Editing an antibody Fv against a PqqD family protein

The target was a PqqD family protein from Brevundimonas: MNVSETFVADPEVVASEVDGGAALLDLRSSQYYGLNPVGAFVWDQIQTPKTLDALASAVADAFDVGVSDCRADIARLLEDFASAGVVQRHA

The starting antibody Fv, numbered sequentially along each chain, was: VH: EVQLVQSGAEVKKPGESLKISCKGSGYEGELDLPGWVRQMPGKGLEWMGVIFPELSKPRYSPSFQGQVTISADKSISTAYLQWSSLKASDTAMYYCARLIEVFGDGDEDYSEIVWGKGTTVTVSS VL: QSVLTQPPSASGTPGQRVTISCSGSSSNIGKFYVYWYQQLPGTAPKLFIYRNTLRASGVPDRFSGSKSGTSASLAISGLRSEDEADYYCAANDTEEKGPVFGTGTKVTVL

Backbone model:
């Protein structure tokens, strides 16, 4: 993924809070997903378009970790969201 | 740890009604209740539908819409699959399955798919 | 009533590599993750592969999954007698409004 690419939650995905995270329901596929605390945080951030670097910086700040320590994990999380069809990507 | 306990085997005649159950236990949140999968003798797996707690209504595969009723009693963590009038072609194994993935920063990056042991339904004259 | 197409059977001798294809469409495999299940006779399916390529807990590393376009594949290297089972692929499908399963492949160890 390139540095200017943005990710935003698909409007057909409904989310609700659950213990320690969130649950997603994709109304199109009837598929249900769980999110751990970092996943739920990223999901909240992408209610507006965000780049990987913006998300990694936000996670690093919120969870008191280094940006270089979490960037790859957040990139994989965004690919998981994309492969699940719950986000839109824009170059 | 999530477990799905299904009701026992059923032997029925065409035209009879039937309601089978799937009780979940061991899950920590109010995630999705299990969905239903049919397996006819010697055949493959077929998704039937699921009920979503947040929507308080079932979602059916188009192939099963109108042929069965999926319902739930959330107070006892139980989902149901029901026929008003059984046919011989309803003879099958019926599984409940909870198809939930957890996405996150790596340590919870796994799938927690859980299947019940199945309920055999035999419909014959 | 969409299905994912698999060969009905595959076979090999102990130690060989067996591959199982899974053919779908843009409404399922082309859009969503692929899962693989093993079903031993008389038992419920067991998850072996999730998210196209990842092994479920306790699954030996000789099982591997892959995906290209609208098709997926399960490979079993170093085939063993305990691998004799039915194998099903699965993916979500926008037209089925839920998962769709493959037609199943019976793996026989000769």

Every structure and change in binding described here was computed, and none was measured.

When heavy-chain F52E, F103Y and D109T were put into the binder, predicted affinity fell sharply. Heavy-chain F52 had rested on target L25, S30 and Y32, and heavy-chain F103 had sat among target Y33, L35, D80, F81 and A84, while heavy-chain D109 had no stable contact. The variant could not be placed reliably. Adding a charge and a hydroxyl to largely nonpolar sites may have been costly, but the effects were not separated. The starting design remained the parent sequence.

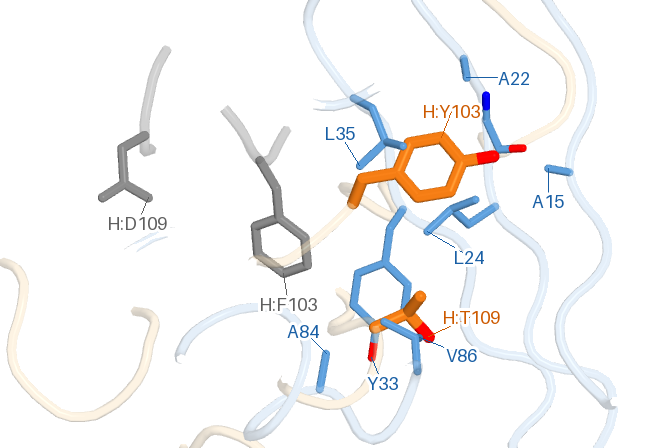
Heavy-chain F103Y and D109T are overlaid on the earlier pose, with old side chains gray, new ones orange and target residues, including Y33, L35 and A84, blue. In every panel, a dashed line is a polar contact in that particular model; the text goes by what most predictions agree on, which may be fewer bonds.

Light-chain Y33W was a probable large improvement in modelled binding. The tyrosine had hydrogen-bonded to target D80 and leaned on S83. Tryptophan covered both target S83 and A84 and hydrogen-bonded to S83, including its backbone. The broader ring, which still offered a hydrogen-bond donor, probably fitted this helical surface better, although heavy-chain contacts also rearranged. The edit entered the parent sequence.

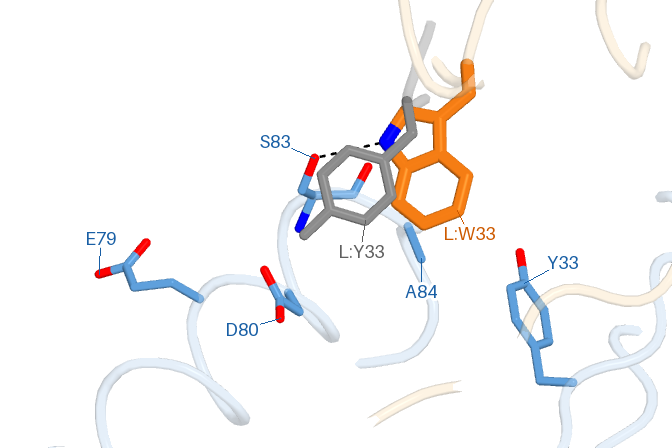
Light-chain Y33W is shown with target D80, S83 and A84.

For heavy-chain P53I with light-chain F32R and N92S, the predicted verdict was a greatly impaired binder. The arginine kept contact with target S29 but brought positive charge near target R28, a plausible source of repulsion. The serine preserved a hydrogen bond to target Q31. Heavy-chain position 53 had no lasting contact either way, yet its neighbours F52 and L55 both lost target L25. The edits were dropped.

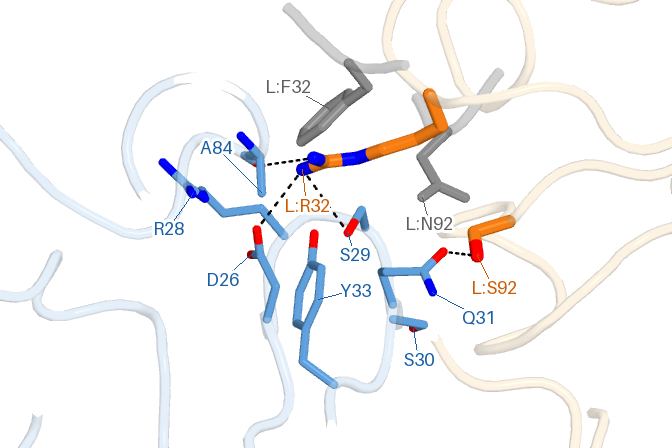
Light-chain F32R and N92S are shown with target R28, S29 and Q31.

With heavy-chain L31F and D109Y and light-chain D93R in place, computed affinity fell steeply. The phenylalanine lost the leucine's faint contact with target Y32, and the arginine grazed target S29 where aspartate had grazed R28. The tyrosine replaced a like-charge approach to target D80 with a hydrogen bond. That apparent gain may have been outweighed by contacts lost along target L27, S29 and S30. The parent sequence stood.

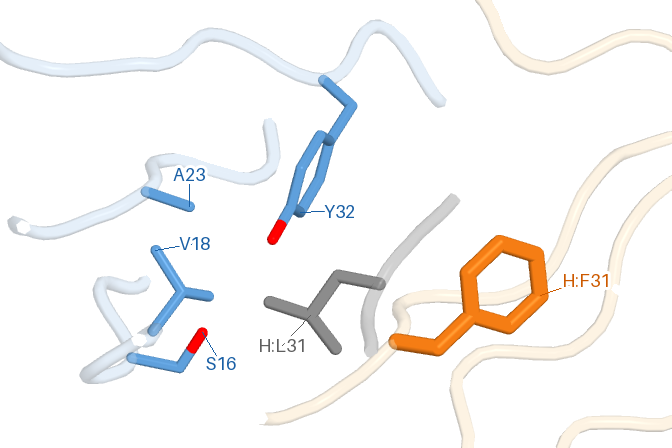
Heavy-chain L31F is shown with target V18, A23 and Y32.

Heavy-chain G29D and G104S with light-chain K31S amounted to a probable improvement in predicted binding. Heavy-chain position 104 exchanged a backbone hydrogen bond to target N36 for a light touch, and the other edited sites had no stable contact before or after. Elsewhere, heavy-chain R59 regained a hydrogen bond to target S30. These contacts did not clearly explain the gain, and no single edit could be credited. All three joined the parent sequence.

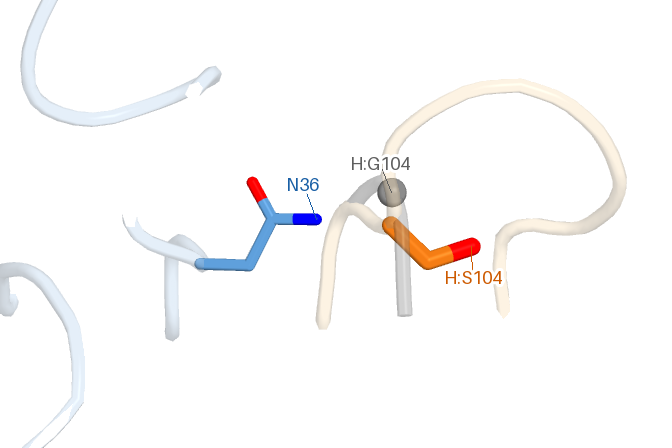
Heavy-chain G104S is shown with target N36.

The computed verdict on heavy-chain I100D was an impaired binder. Both side chains lay against target Y32, so the difference probably came from the kind of contact. Isoleucine gave the ring a nonpolar partner, whereas aspartate would have had to shed water without meeting an opposite charge. Isoleucine was retained.

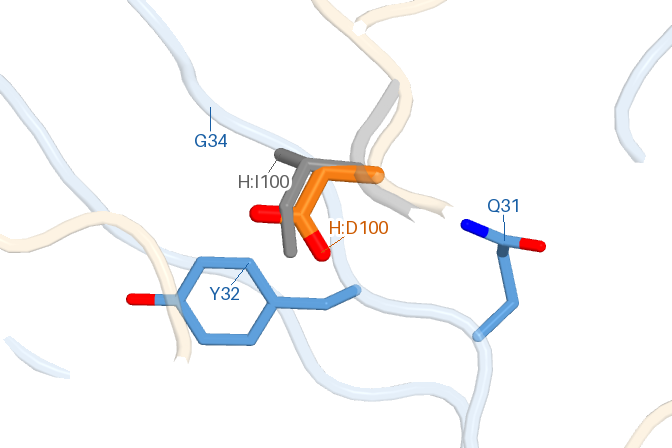
Heavy-chain I100D is shown with target Q31, Y32 and G34.

When heavy-chain D107Y was introduced, expected affinity dropped greatly. The aspartate had only brushed target R76, and the tyrosine found no lasting partner. Opposite charges attract without close packing, so the acid may have contributed more than its slight contact suggested. The edit was not kept.

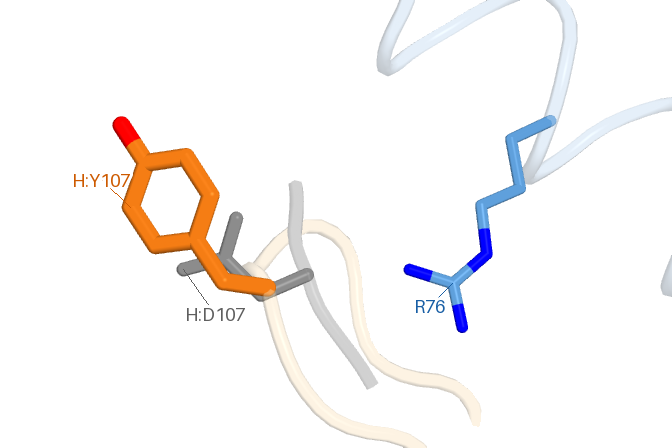
Heavy-chain D107Y is shown with target R76.

The next step, heavy-chain E30L and V102Y with light-chain G98S, was a probable impairment of modelled binding. The leucine lost a marginal contact with target V18, while the tyrosine settled more fully on target G34. The serine gave up glycine's backbone-to-backbone hydrogen bond with target S29, perhaps because that pairing relied on glycine's conformational freedom, though this edit was not tested alone. The parent sequence was unchanged.

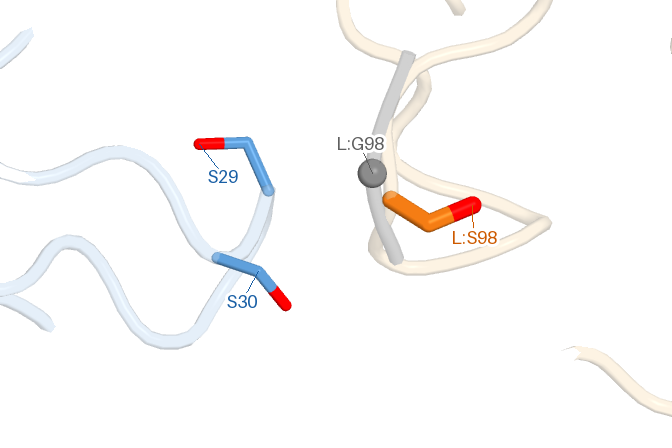
Light-chain G98S is shown with target S29 and S30.

For heavy-chain L31H, L99I and V102W, the predicted verdict was a much poorer binder. The more polar histidine lost the leucine's packing against target A23 and Y32. The isoleucine kept a backbone hydrogen bond to target Q31, and the tryptophan lay across target G34 and L35. The whole pose also shifted, making the loss hard to assign. None of the edits was carried forward.

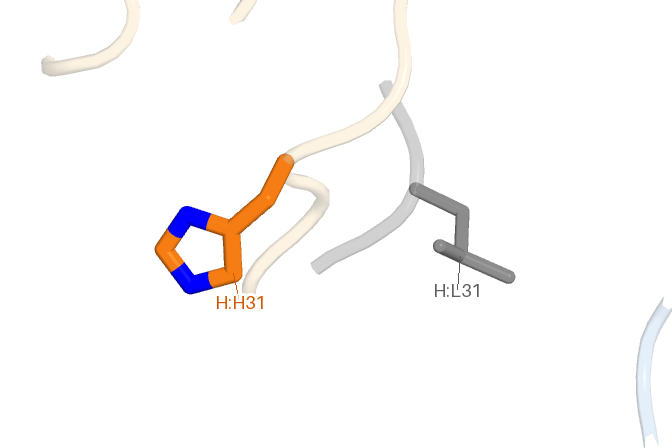
Heavy-chain L31H is shown with the old binder overlaid on the new pose and no target residue near enough to draw.

Once light-chain N92L was put in, predicted affinity fell far below that of the parent sequence. Asparagine had touched target S29 and hydrogen-bonded to Q31. Leucine still met target Q31, but its side chain could form no such bond, and light-chain W33 also lost its hydrogen bonds to target S83. The site appeared to prefer a polar group, and asparagine stayed.

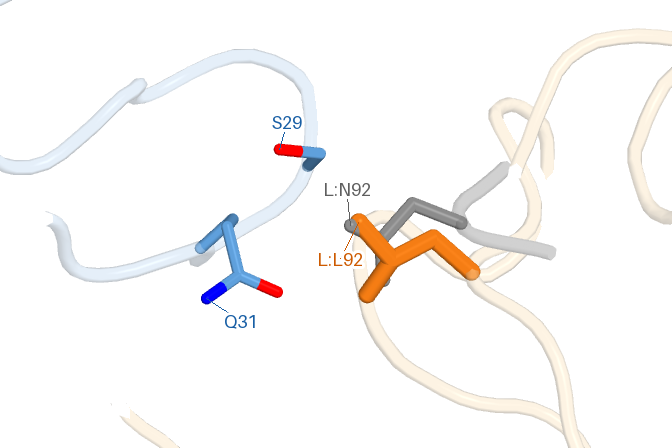
Light-chain N92L is shown with target S29 and Q31.

Heavy-chain V102W, D105F and E108D were a probable wash in computed binding. The tryptophan rested on target G34, and the shortened acid lost a faint contact with target R76. The phenylalanine held target N36 through a backbone hydrogen bond and extended its packing from target V38 to D73, I74 and L77. More contact thus brought no net benefit, and the edits were left out. V102W was tolerated here, suggesting that it did not explain the earlier loss by itself.

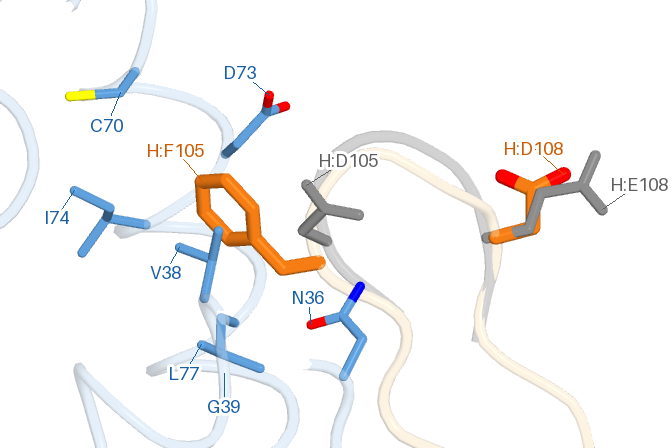
Heavy-chain D105F and E108D are shown with target N36, V38, D73, I74 and L77.

The modelled verdict on heavy-chain E101L was a severely impaired binder. Leucine preserved the backbone pairing with target Y32 and G34, stayed against Y33 and added contact with Q31, so its own contacts did not explain the result. The harm may have been indirect, since heavy-chain D105 let go of target N36 and V38, and light-chain W33 lost its bond to the backbone of target S83. A salt bridge gained between light-chain R51 and target D80 did not compensate, and glutamate was kept.

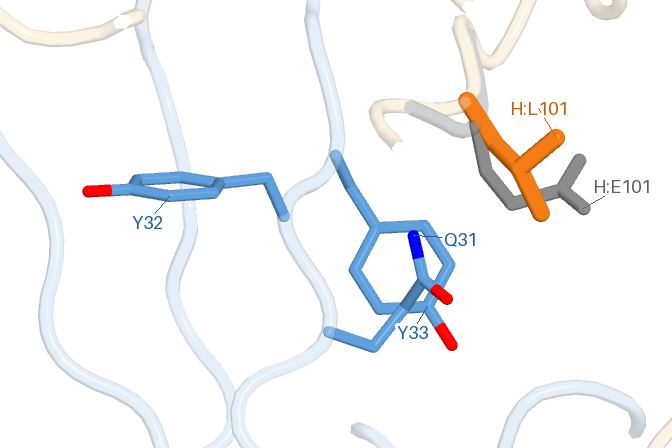
Heavy-chain E101L is shown with target Q31, Y32 and Y33.

When heavy-chain L33Y, F52K and V102S went into the binder, predicted affinity fell heavily. Of the replaced residues, only the phenylalanine had made substantial contact, with target L25, S30 and Y32. No dependable pose emerged. As in the first step, a charge at heavy-chain position 52 was a plausible cause, but both times other edits came with it. The parent sequence stood.

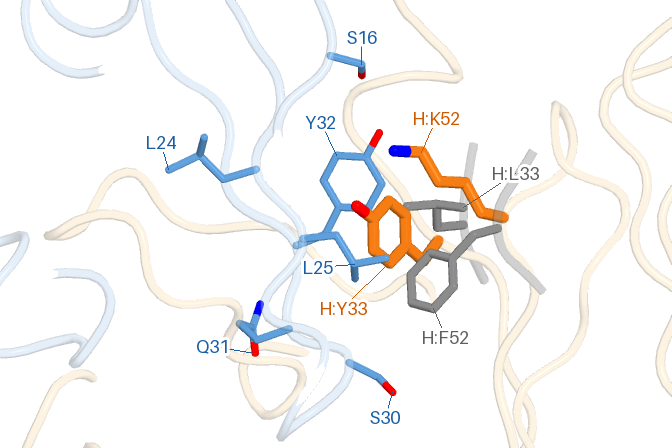
Heavy-chain F52K and L33Y are overlaid on the earlier pose with target L25, S30 and Y32.

Heavy-chain E108T with light-chain W33L and T94Y was a probable large impairment of computed binding. The glutamate and threonine being replaced had only skimmed target R76 and R28, respectively, whereas the tryptophan had engaged target S83 and A84. Leucine offered neither its broad ring nor its donor, a likely cost, although the variant's placement was too uncertain to reveal new contacts. The edits were discarded.

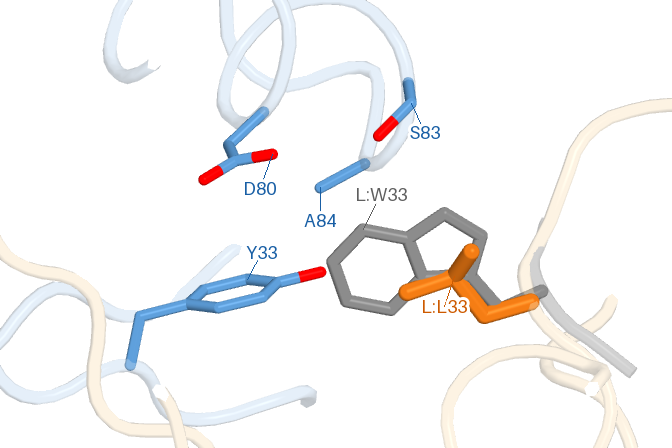
Light-chain W33L is shown with target D80, S83 and A84.

For heavy-chain G106R, the predicted verdict was a far weaker binder. Glycine's backbone had hydrogen-bonded to target R76, which the new arginine merely grazed. Repulsion between the arginines, a change in loop shape, or both could have been responsible. Glycine remained.

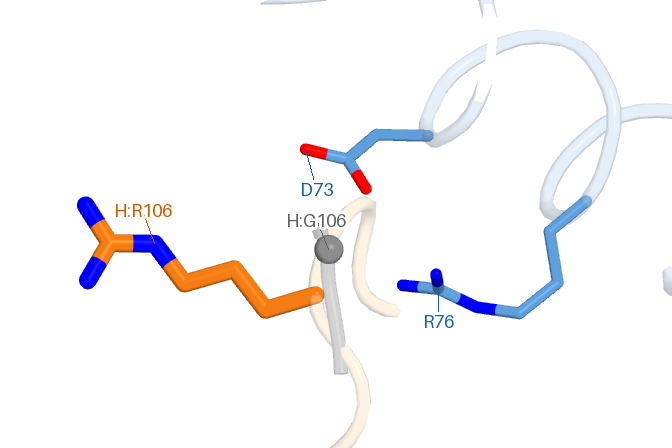
Heavy-chain G106R is shown with target D73 and R76.

The best design overall carried light-chain K31S and Y33W with heavy-chain G29D and G104S, and was predicted to bind far better than the start, with a confidently modelled interface: VH: EVQLVQSGAEVKKPGESLKISCKGSGYEDELDLPGWVRQMPGKGLEWMGVIFPELSKPRYSPSFQGQVTISADKSISTAYLQWSSLKASDTAMYYCARLIEVFSDGDEDYSEIVWGKGTTVTVSS VL: QSVLTQPPSASGTPGQRVTISCSGSSSNIGSFWVYWYQQLPGTAPKLFIYRNTLRASGVPDRFSGSKSGTSASLAISGLRSEDEADYYCAANDTEEKGPVFGTGTKVTVL

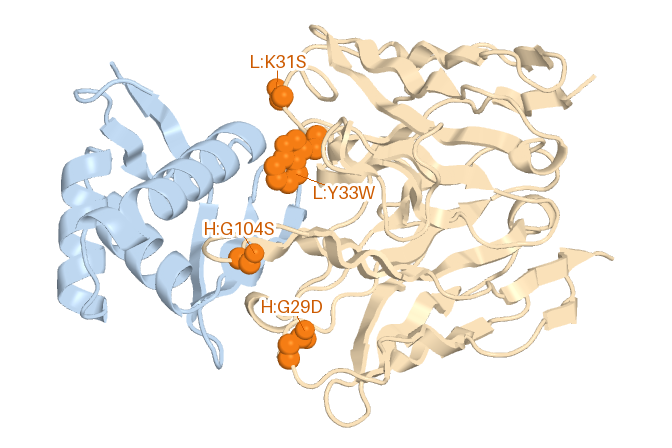
The final complex is shown with the target pale blue, the binder pale orange and side chains that differ from the start as orange spheres.

The predictions favored a nonpolar centre supported by backbone pairing. Heavy-chain L31, F52, L55 and I100 covered the target strand surface around A23, L25 and Y32, while heavy-chain F103 sat among target Y33, L35, L77, F81 and A84. Heavy-chain E101 paired with the target backbone at Y32 and G34, and glutamate was preferred there to leucine. The clearest single gain came from tryptophan at light-chain position 33, against target S83 and A84.

Around that centre, the predictions favored polar partners for the target stretch from L27 to Q31, supplied by heavy-chain R59, light-chain N92 and the backbone of light-chain K97 and G98. Near target R76 they favored glycine at heavy-chain position 106 and an acid at 107, with heavy-chain D109 providing a salt bridge. They argued against charge in the nonpolar centre, hydrophobic replacements for light-chain N92 or heavy-chain E101 and D107, and positive charge near target R76 or, less certainly, R28.